# Fitting a minibinder to a phage tail assembly chaperone-like protein

How can one small protein complement both oily and charged surfaces? This site on a phage tail assembly chaperone-like domain-containing protein from Sphingomonadales combines hydrophobic side chains, exposed backbone groups and a helix rich in glutamate and arginine.

Target sequence: MALFFSASICGFFDDGVHSVIPSDAREITRARHAELMDSASAGMLIAANENGDPVALEPPPPDDAELRRRLRAERDRLLAASDFTQLPDSPLTDELRADWAAYRQALRDLPETVTDPAAVEWPVAPA

The starting minibinder, 65 residues long: SASLYEELEDYIYENILDEEDYPEIWIQIKSPYEVGGSRVADVKVYWYDEDDGEWKSERYDVELD

Each design makes one mutation in the reference, the best binder so far. All structures and binding effects are computed, and only experiments could confirm them.

## 1. G36E

Binder Gly36 sits in a loop, just grazing target Glu74 and Trp122. With glutamate here, the design ranks about the same. The new side chain rests against Trp122 while binder Ser38 loses its hydrogen bond to Glu74, possibly an even trade. Glycine stays.

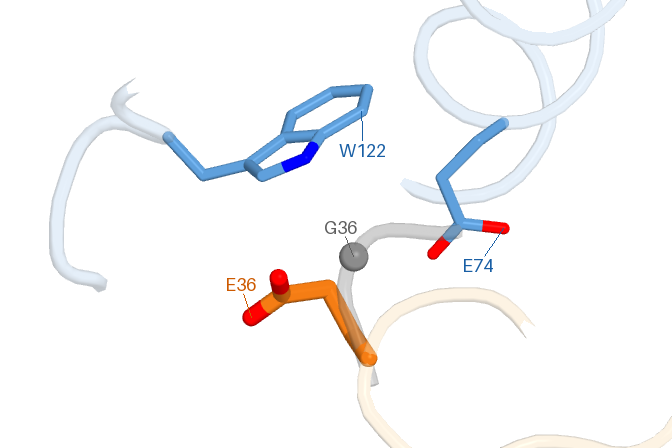
G36E beside target Glu74 and Trp122, with the old side chain gray, the new one orange and target residues blue. Each close-up shows one of several predicted models, with close polar atoms joined by dashes; a bond that most other predictions lack is treated as absent in the text.

## 2. V35K

Val35, in the binder's first strand, nestles against target Glu74 and Trp122. Lysine makes a far poorer predicted binder, with no reliable placement on the target. Despite the nearby negative charge, this spot may need compact, nonpolar packing.

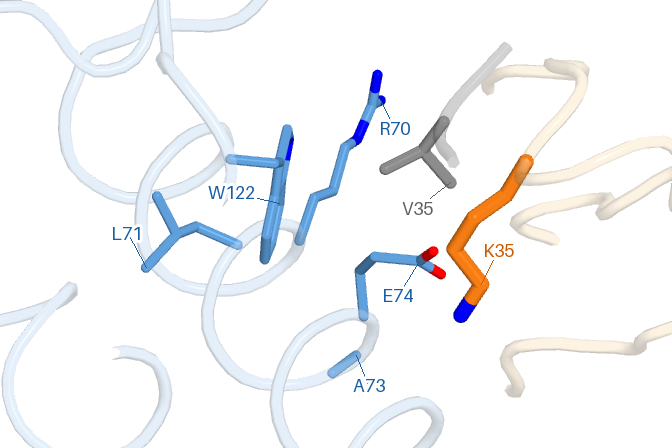
V35K with target Arg70, Glu74 and Trp122.

## 3. Y48R

On the binder's second strand, Tyr48 covers target Val20. The arginine design ranks far worse, and its bound arrangement is uncertain. A flexible, charged chain is probably a poor substitute for a ring lying against valine.

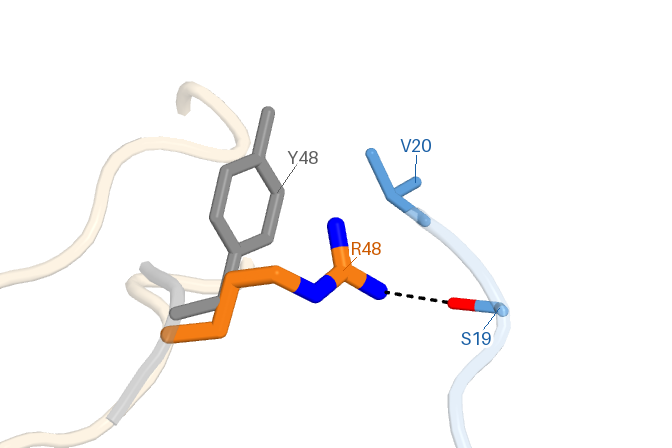
Y48R near target Ser19 and Val20.

## 4. Y46I

Binder Tyr46, on the same strand, touches target Ile9. Isoleucine ranks lower. The model yields no dependable contacts, but the result suggests that hydrophobicity alone is not enough here.

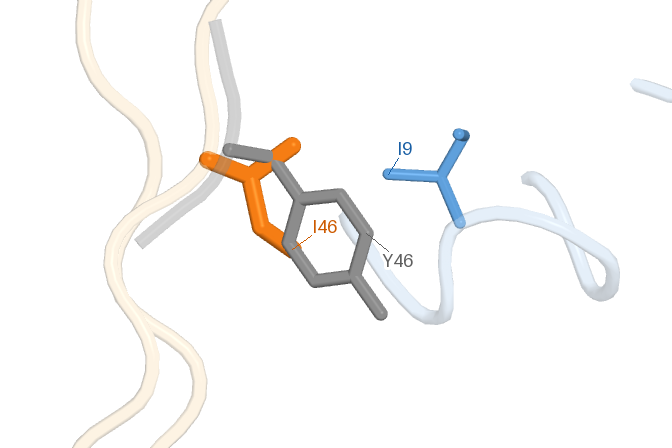
Y46I beside target Ile9.

## 5. S38Q

Ser38, also in the binder's second strand, hydrogen-bonds to target Glu74. Glutamine leaves the ranking essentially unchanged. Packing against Glu74 replaces the bond, and binder Trp26 picks up target Met37, perhaps compensating. The mutation is not kept.

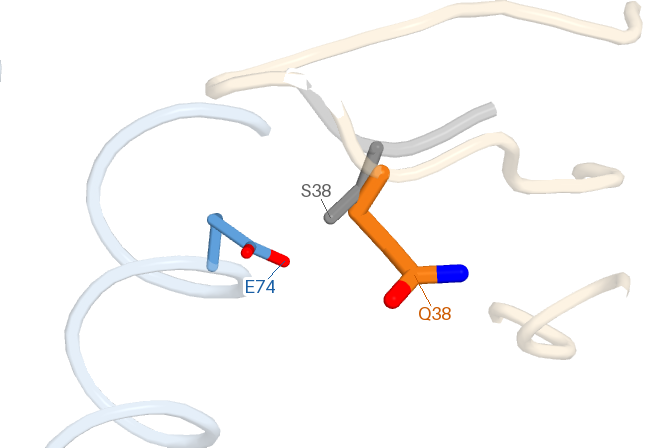
S38Q beside target Glu74.

## 6. R59V

Arg59, in the binder's third strand, forms a salt bridge with target Glu66 but lies near the positively charged target Arg69. With valine, the modelled interaction gets weaker and no clear binding geometry emerges. Losing the long, charged side chain may cost more than relieving the repulsion gains.

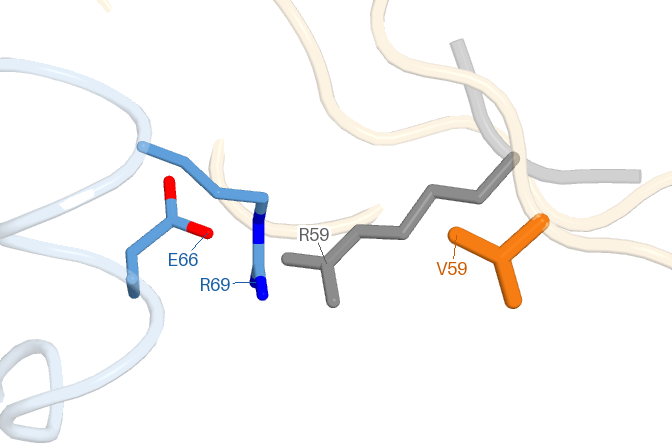
R59V with target Glu66 and Arg69.

## 7. R59Y

Tyrosine now replaces the same binder arginine beside target Glu66 and Arg69. This design ranks far lower, again without a trustworthy complex. Bulk apparently cannot stand in for arginine in this charged neighborhood.

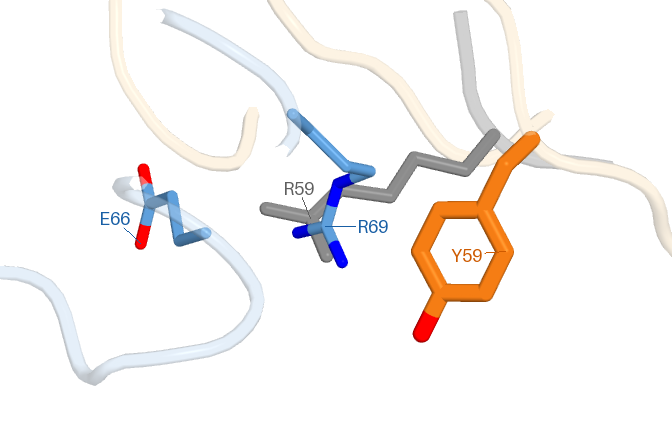
R59Y with target Glu66 and Arg69.

## 8. Y33F

Tyr33, in the binder's first strand, lies against target Arg70, and phenylalanine removes only its hydroxyl. The result is a far poorer predicted binder that cannot be placed reliably. The hydroxyl seems to matter, although the original packing contact does not explain why.

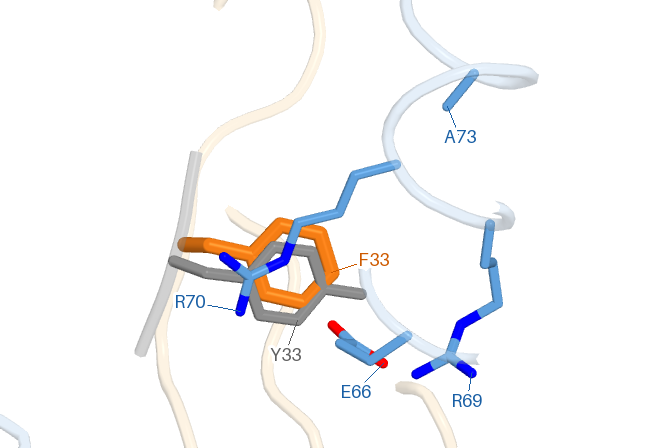
Y33F among target Glu66, Arg69, Arg70 and Ala73.

## 9. G36N

Asparagine replaces binder Gly36, the loop residue skimming target Glu74 and Trp122. The design ranks higher and becomes the reference. Asn36 packs against both and hydrogen-bonds to Glu74, while binder Ser38 loses its bond there. A closer fit may help, as may asparagine's tolerance for glycine-like backbone shapes.

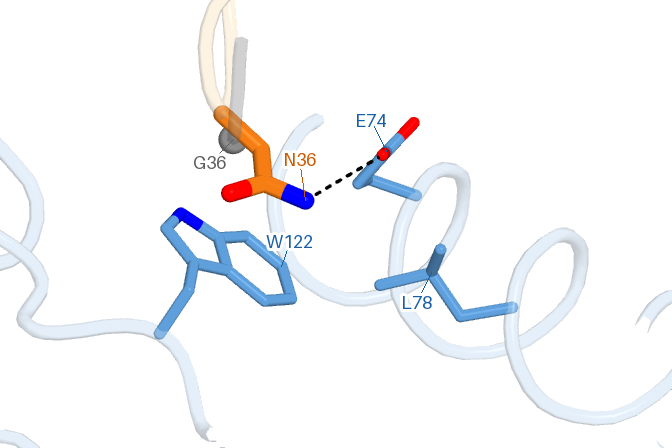
G36N with target Glu74, Leu78 and Trp122.

## 10. E24R

Binder loop residue Glu24 hydrogen-bonds to the side chain and backbone of target Ser19. Reversing its charge hardly moves the ranking, so glutamate stays. Arginine instead bonds to target Val17's backbone and touches Val17 and His18. Contacts shift elsewhere too, suggesting an alternative arrangement of similar worth.

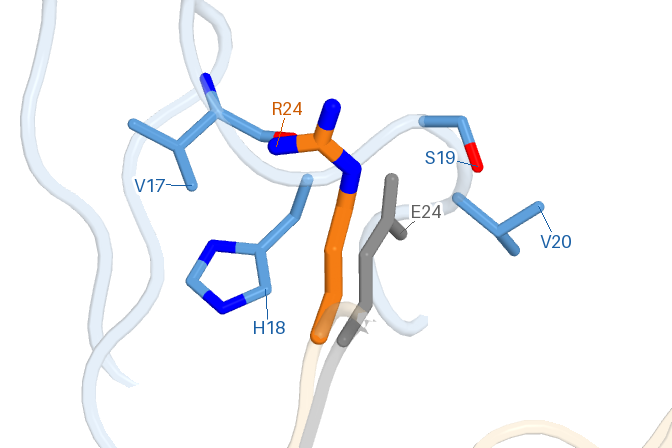
E24R along target Val17, His18, Ser19 and Val20.

## 11. W26S

Trp26, in the binder's first strand, lies over target Gly11 and Phe12 and hydrogen-bonds to Cys10's backbone. With serine, the modelled interaction gets stronger, giving a new reference.

Ser26 bonds to target Phe12's backbone and touches Phe13. New hydrogen bonds also link binder Ile25, Gln28 and Arg39 to target His18, Ile9 and Ser41, respectively. Removing the large ring probably lets the surfaces settle together.

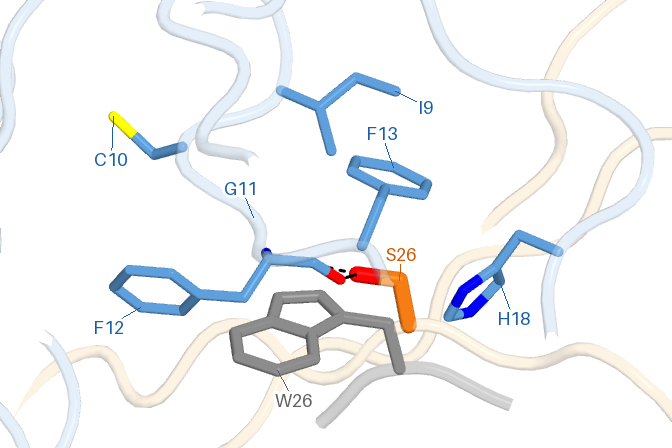
W26S with target Cys10, Gly11, Phe12 and Phe13.

## 12. I29L

Ile29, further along that binder strand, only brushes target Met37, Ala40 and Ile46. Leucine ranks about equally and is not adopted. It meets Ala40, but binder Gln28 loses its bond to target Ile9's backbone, so the effects may cancel.

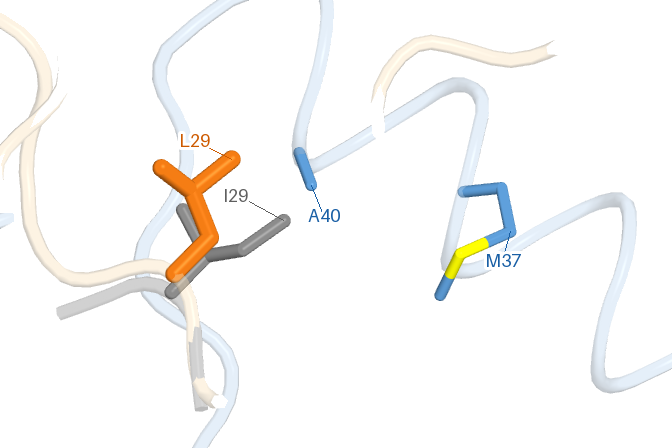
I29L near target Met37 and Ala40.

## 13. S26Y

Binder Ser26, bonded to target Phe12's backbone and touching Phe13, becomes tyrosine. The design ranks worse. The ring reaches target Phe13 and His18, but the backbone bond disappears, and binder Leu4 and Tyr5 lose their packing against target Ser41 and Met37. Bulk here plausibly pushes other contacts apart.

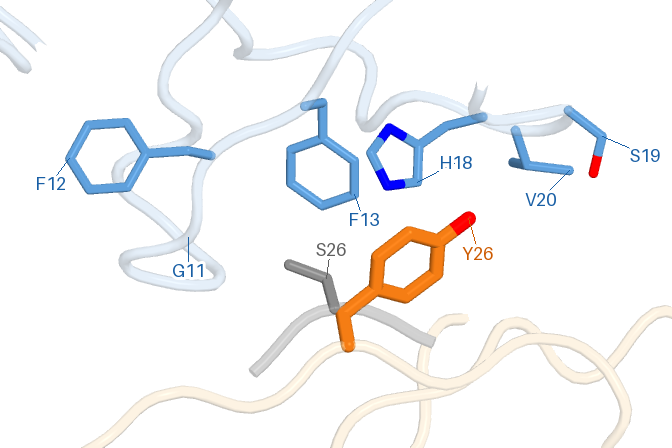
S26Y with target Phe12, Phe13 and His18.

## 14. W55F

Trp55, in the binder's third strand, spans target Ile9, Phe13, Val20 and Pro22. Phenylalanine gives a comparable predicted binder. It loses Ile9 but keeps the rest, so a smaller aromatic ring seems sufficient. The reference retains tryptophan.

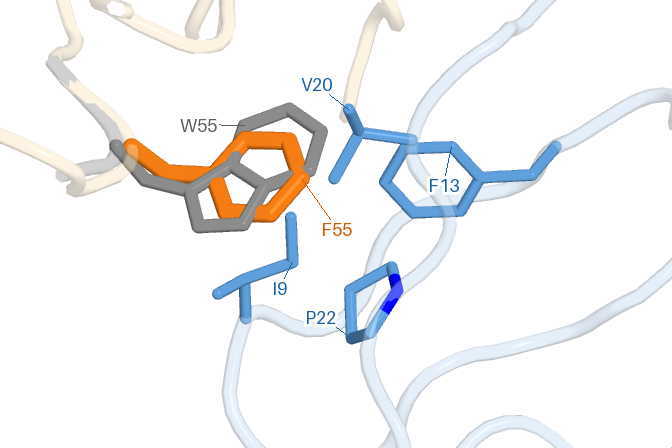
W55F against target Ile9, Phe13, Val20 and Pro22.

## 15. I29Y

Tyrosine replaces binder Ile29, which lightly contacts target Met37, Ala40 and Ile46. The modelled interaction weakens. Like leucine, it meets Ala40 and costs binder Gln28 its bond to target Ile9, though binder Tyr46 gains one there. These contacts do not explain the drop; the ring may simply be too large.

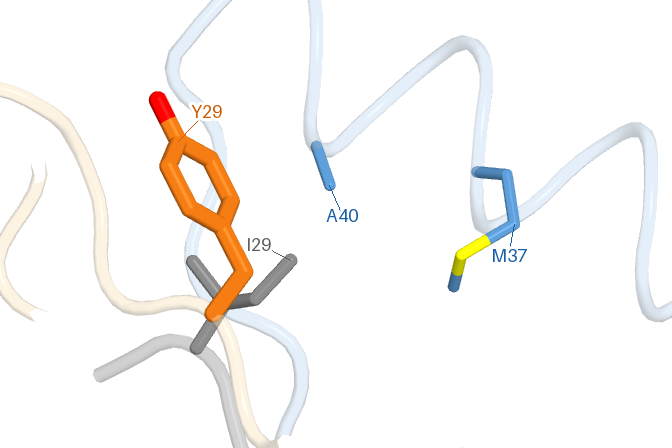
I29Y near target Met37 and Ala40.

## 16. Y5L

In the reference, Tyr5 on the binder's helix touches target Phe12, His33 and Met37. The ranking holds steady with leucine, and tyrosine stays. Only the Met37 contact survives, perhaps offset by new bonds from binder Gln28 and Tyr46 to the target backbone at Cys10 and Ile9.

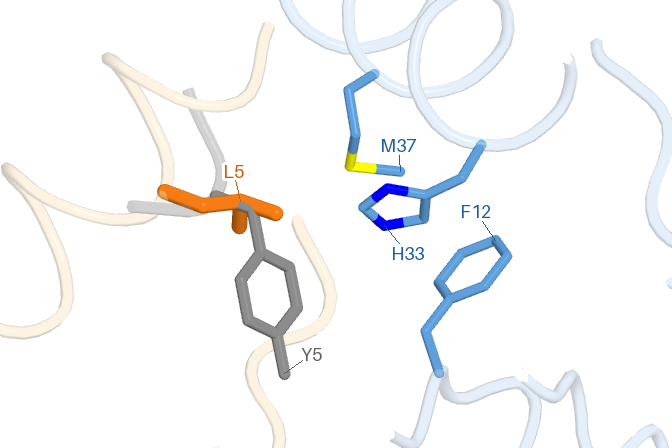
Y5L with target Phe12, His33 and Met37.

## 17. N36E

Binder Asn36 hydrogen-bonds to target Glu74 and packs against it and Trp122. Glutamate ranks about the same and is not carried forward. It keeps only the Trp122 contact, so the hydrogen bond appears dispensable here. Since glutamate also ties with glycine in the starting binder, the preference may depend on the surrounding sequence.

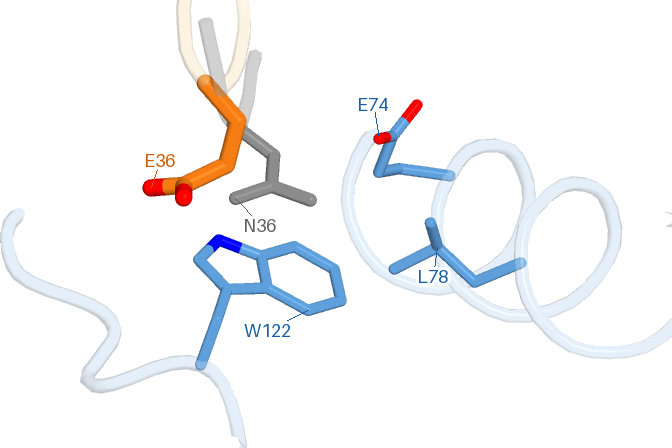
N36E with target Glu74, Leu78 and Trp122.

## 18. P32S

Pro32, in the binder's first strand, rests on target Gly43. Serine leaves the modelled interaction much as it was, so proline remains. New hydrogen bonds to the target backbone at Ala40 and Gly43 may be balanced by binder Gln28 and Trp55 losing their contacts with target Ile9.

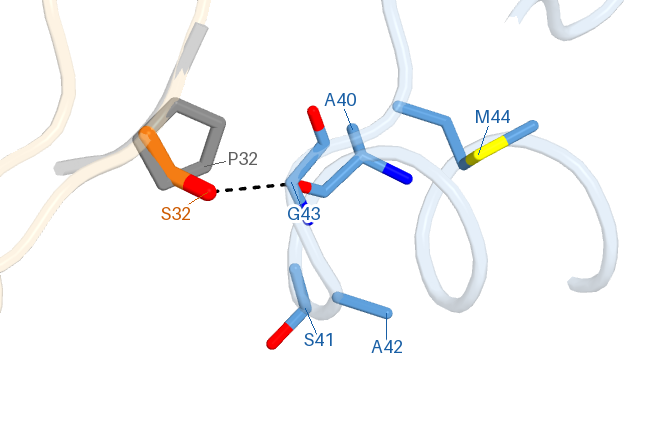
P32S near target Ala40, Ser41 and Gly43.

## 19. P32Y

Binder Pro32, still against target Gly43, now becomes tyrosine. This is a better predicted binder and takes over as the reference.

Tyr32 itself only skims target Ala40, Ser41 and Gly43. Elsewhere, binder Ser3 and Tyr5 gain packing against target Met37 and Ala40, and binder Leu4's backbone bonds to Ser41. Binder Gln28 and Arg39 lose hydrogen bonds, and Arg59 loses its salt bridge. The benefit may be indirect, through a reseated binder helix.

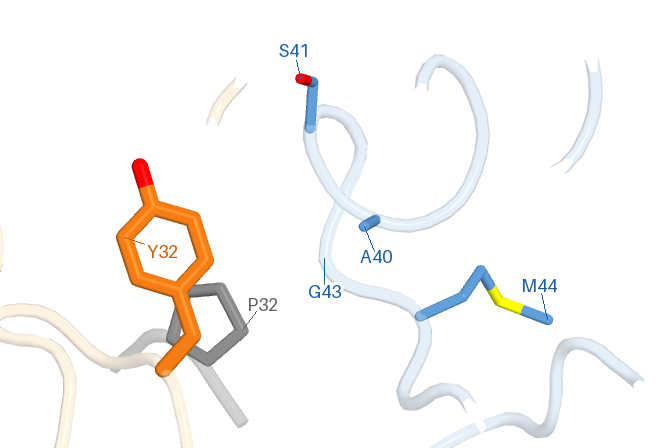
P32Y near target Ala40, Ser41 and Gly43.

## What this target wants

The best design carries W26S, P32Y and G36N. It ranks far higher than the start, with a confidently predicted interface.

Final sequence: SASLYEELEDYIYENILDEEDYPEISIQIKSYYEVNGSRVADVKVYWYDEDDGEWKSERYDVELD

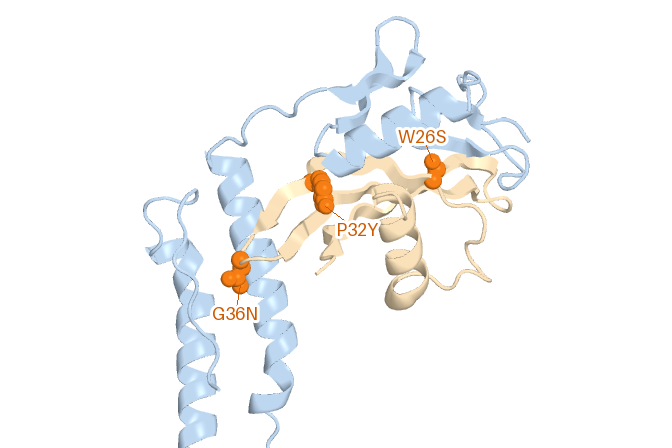
The final complex, with the target pale blue, the binder pale orange and the mutated side chains as orange spheres.

The predictions favor aromatic rings at binder positions 46, 48 and 55, covering target Ile9, Phe13, Val20 and Pro22. Against the target's charged helix, they favor keeping binder Tyr33, hydroxyl included, and the compact Val35. Binder Arg59 outranks both replacements, although the final complex lacks its salt bridge. Binder Asp42 and Asp61 pair with target Arg69, and binder Glu63 with target Arg77, but no mutation tests these pairs.

The predicted gains come from a small, polar serine at binder position 26, tyrosine at 32 and asparagine at 36, where glutamate later does about as well. Positions 5, 24 and 38 tolerate the replacements tried.

The models argue against bulky rings at 26 and 29, lysine at 35, isoleucine at 46 and arginine at 48. They also favor judging each mutation across the whole interface, since a new local hydrogen bond can come with losses elsewhere.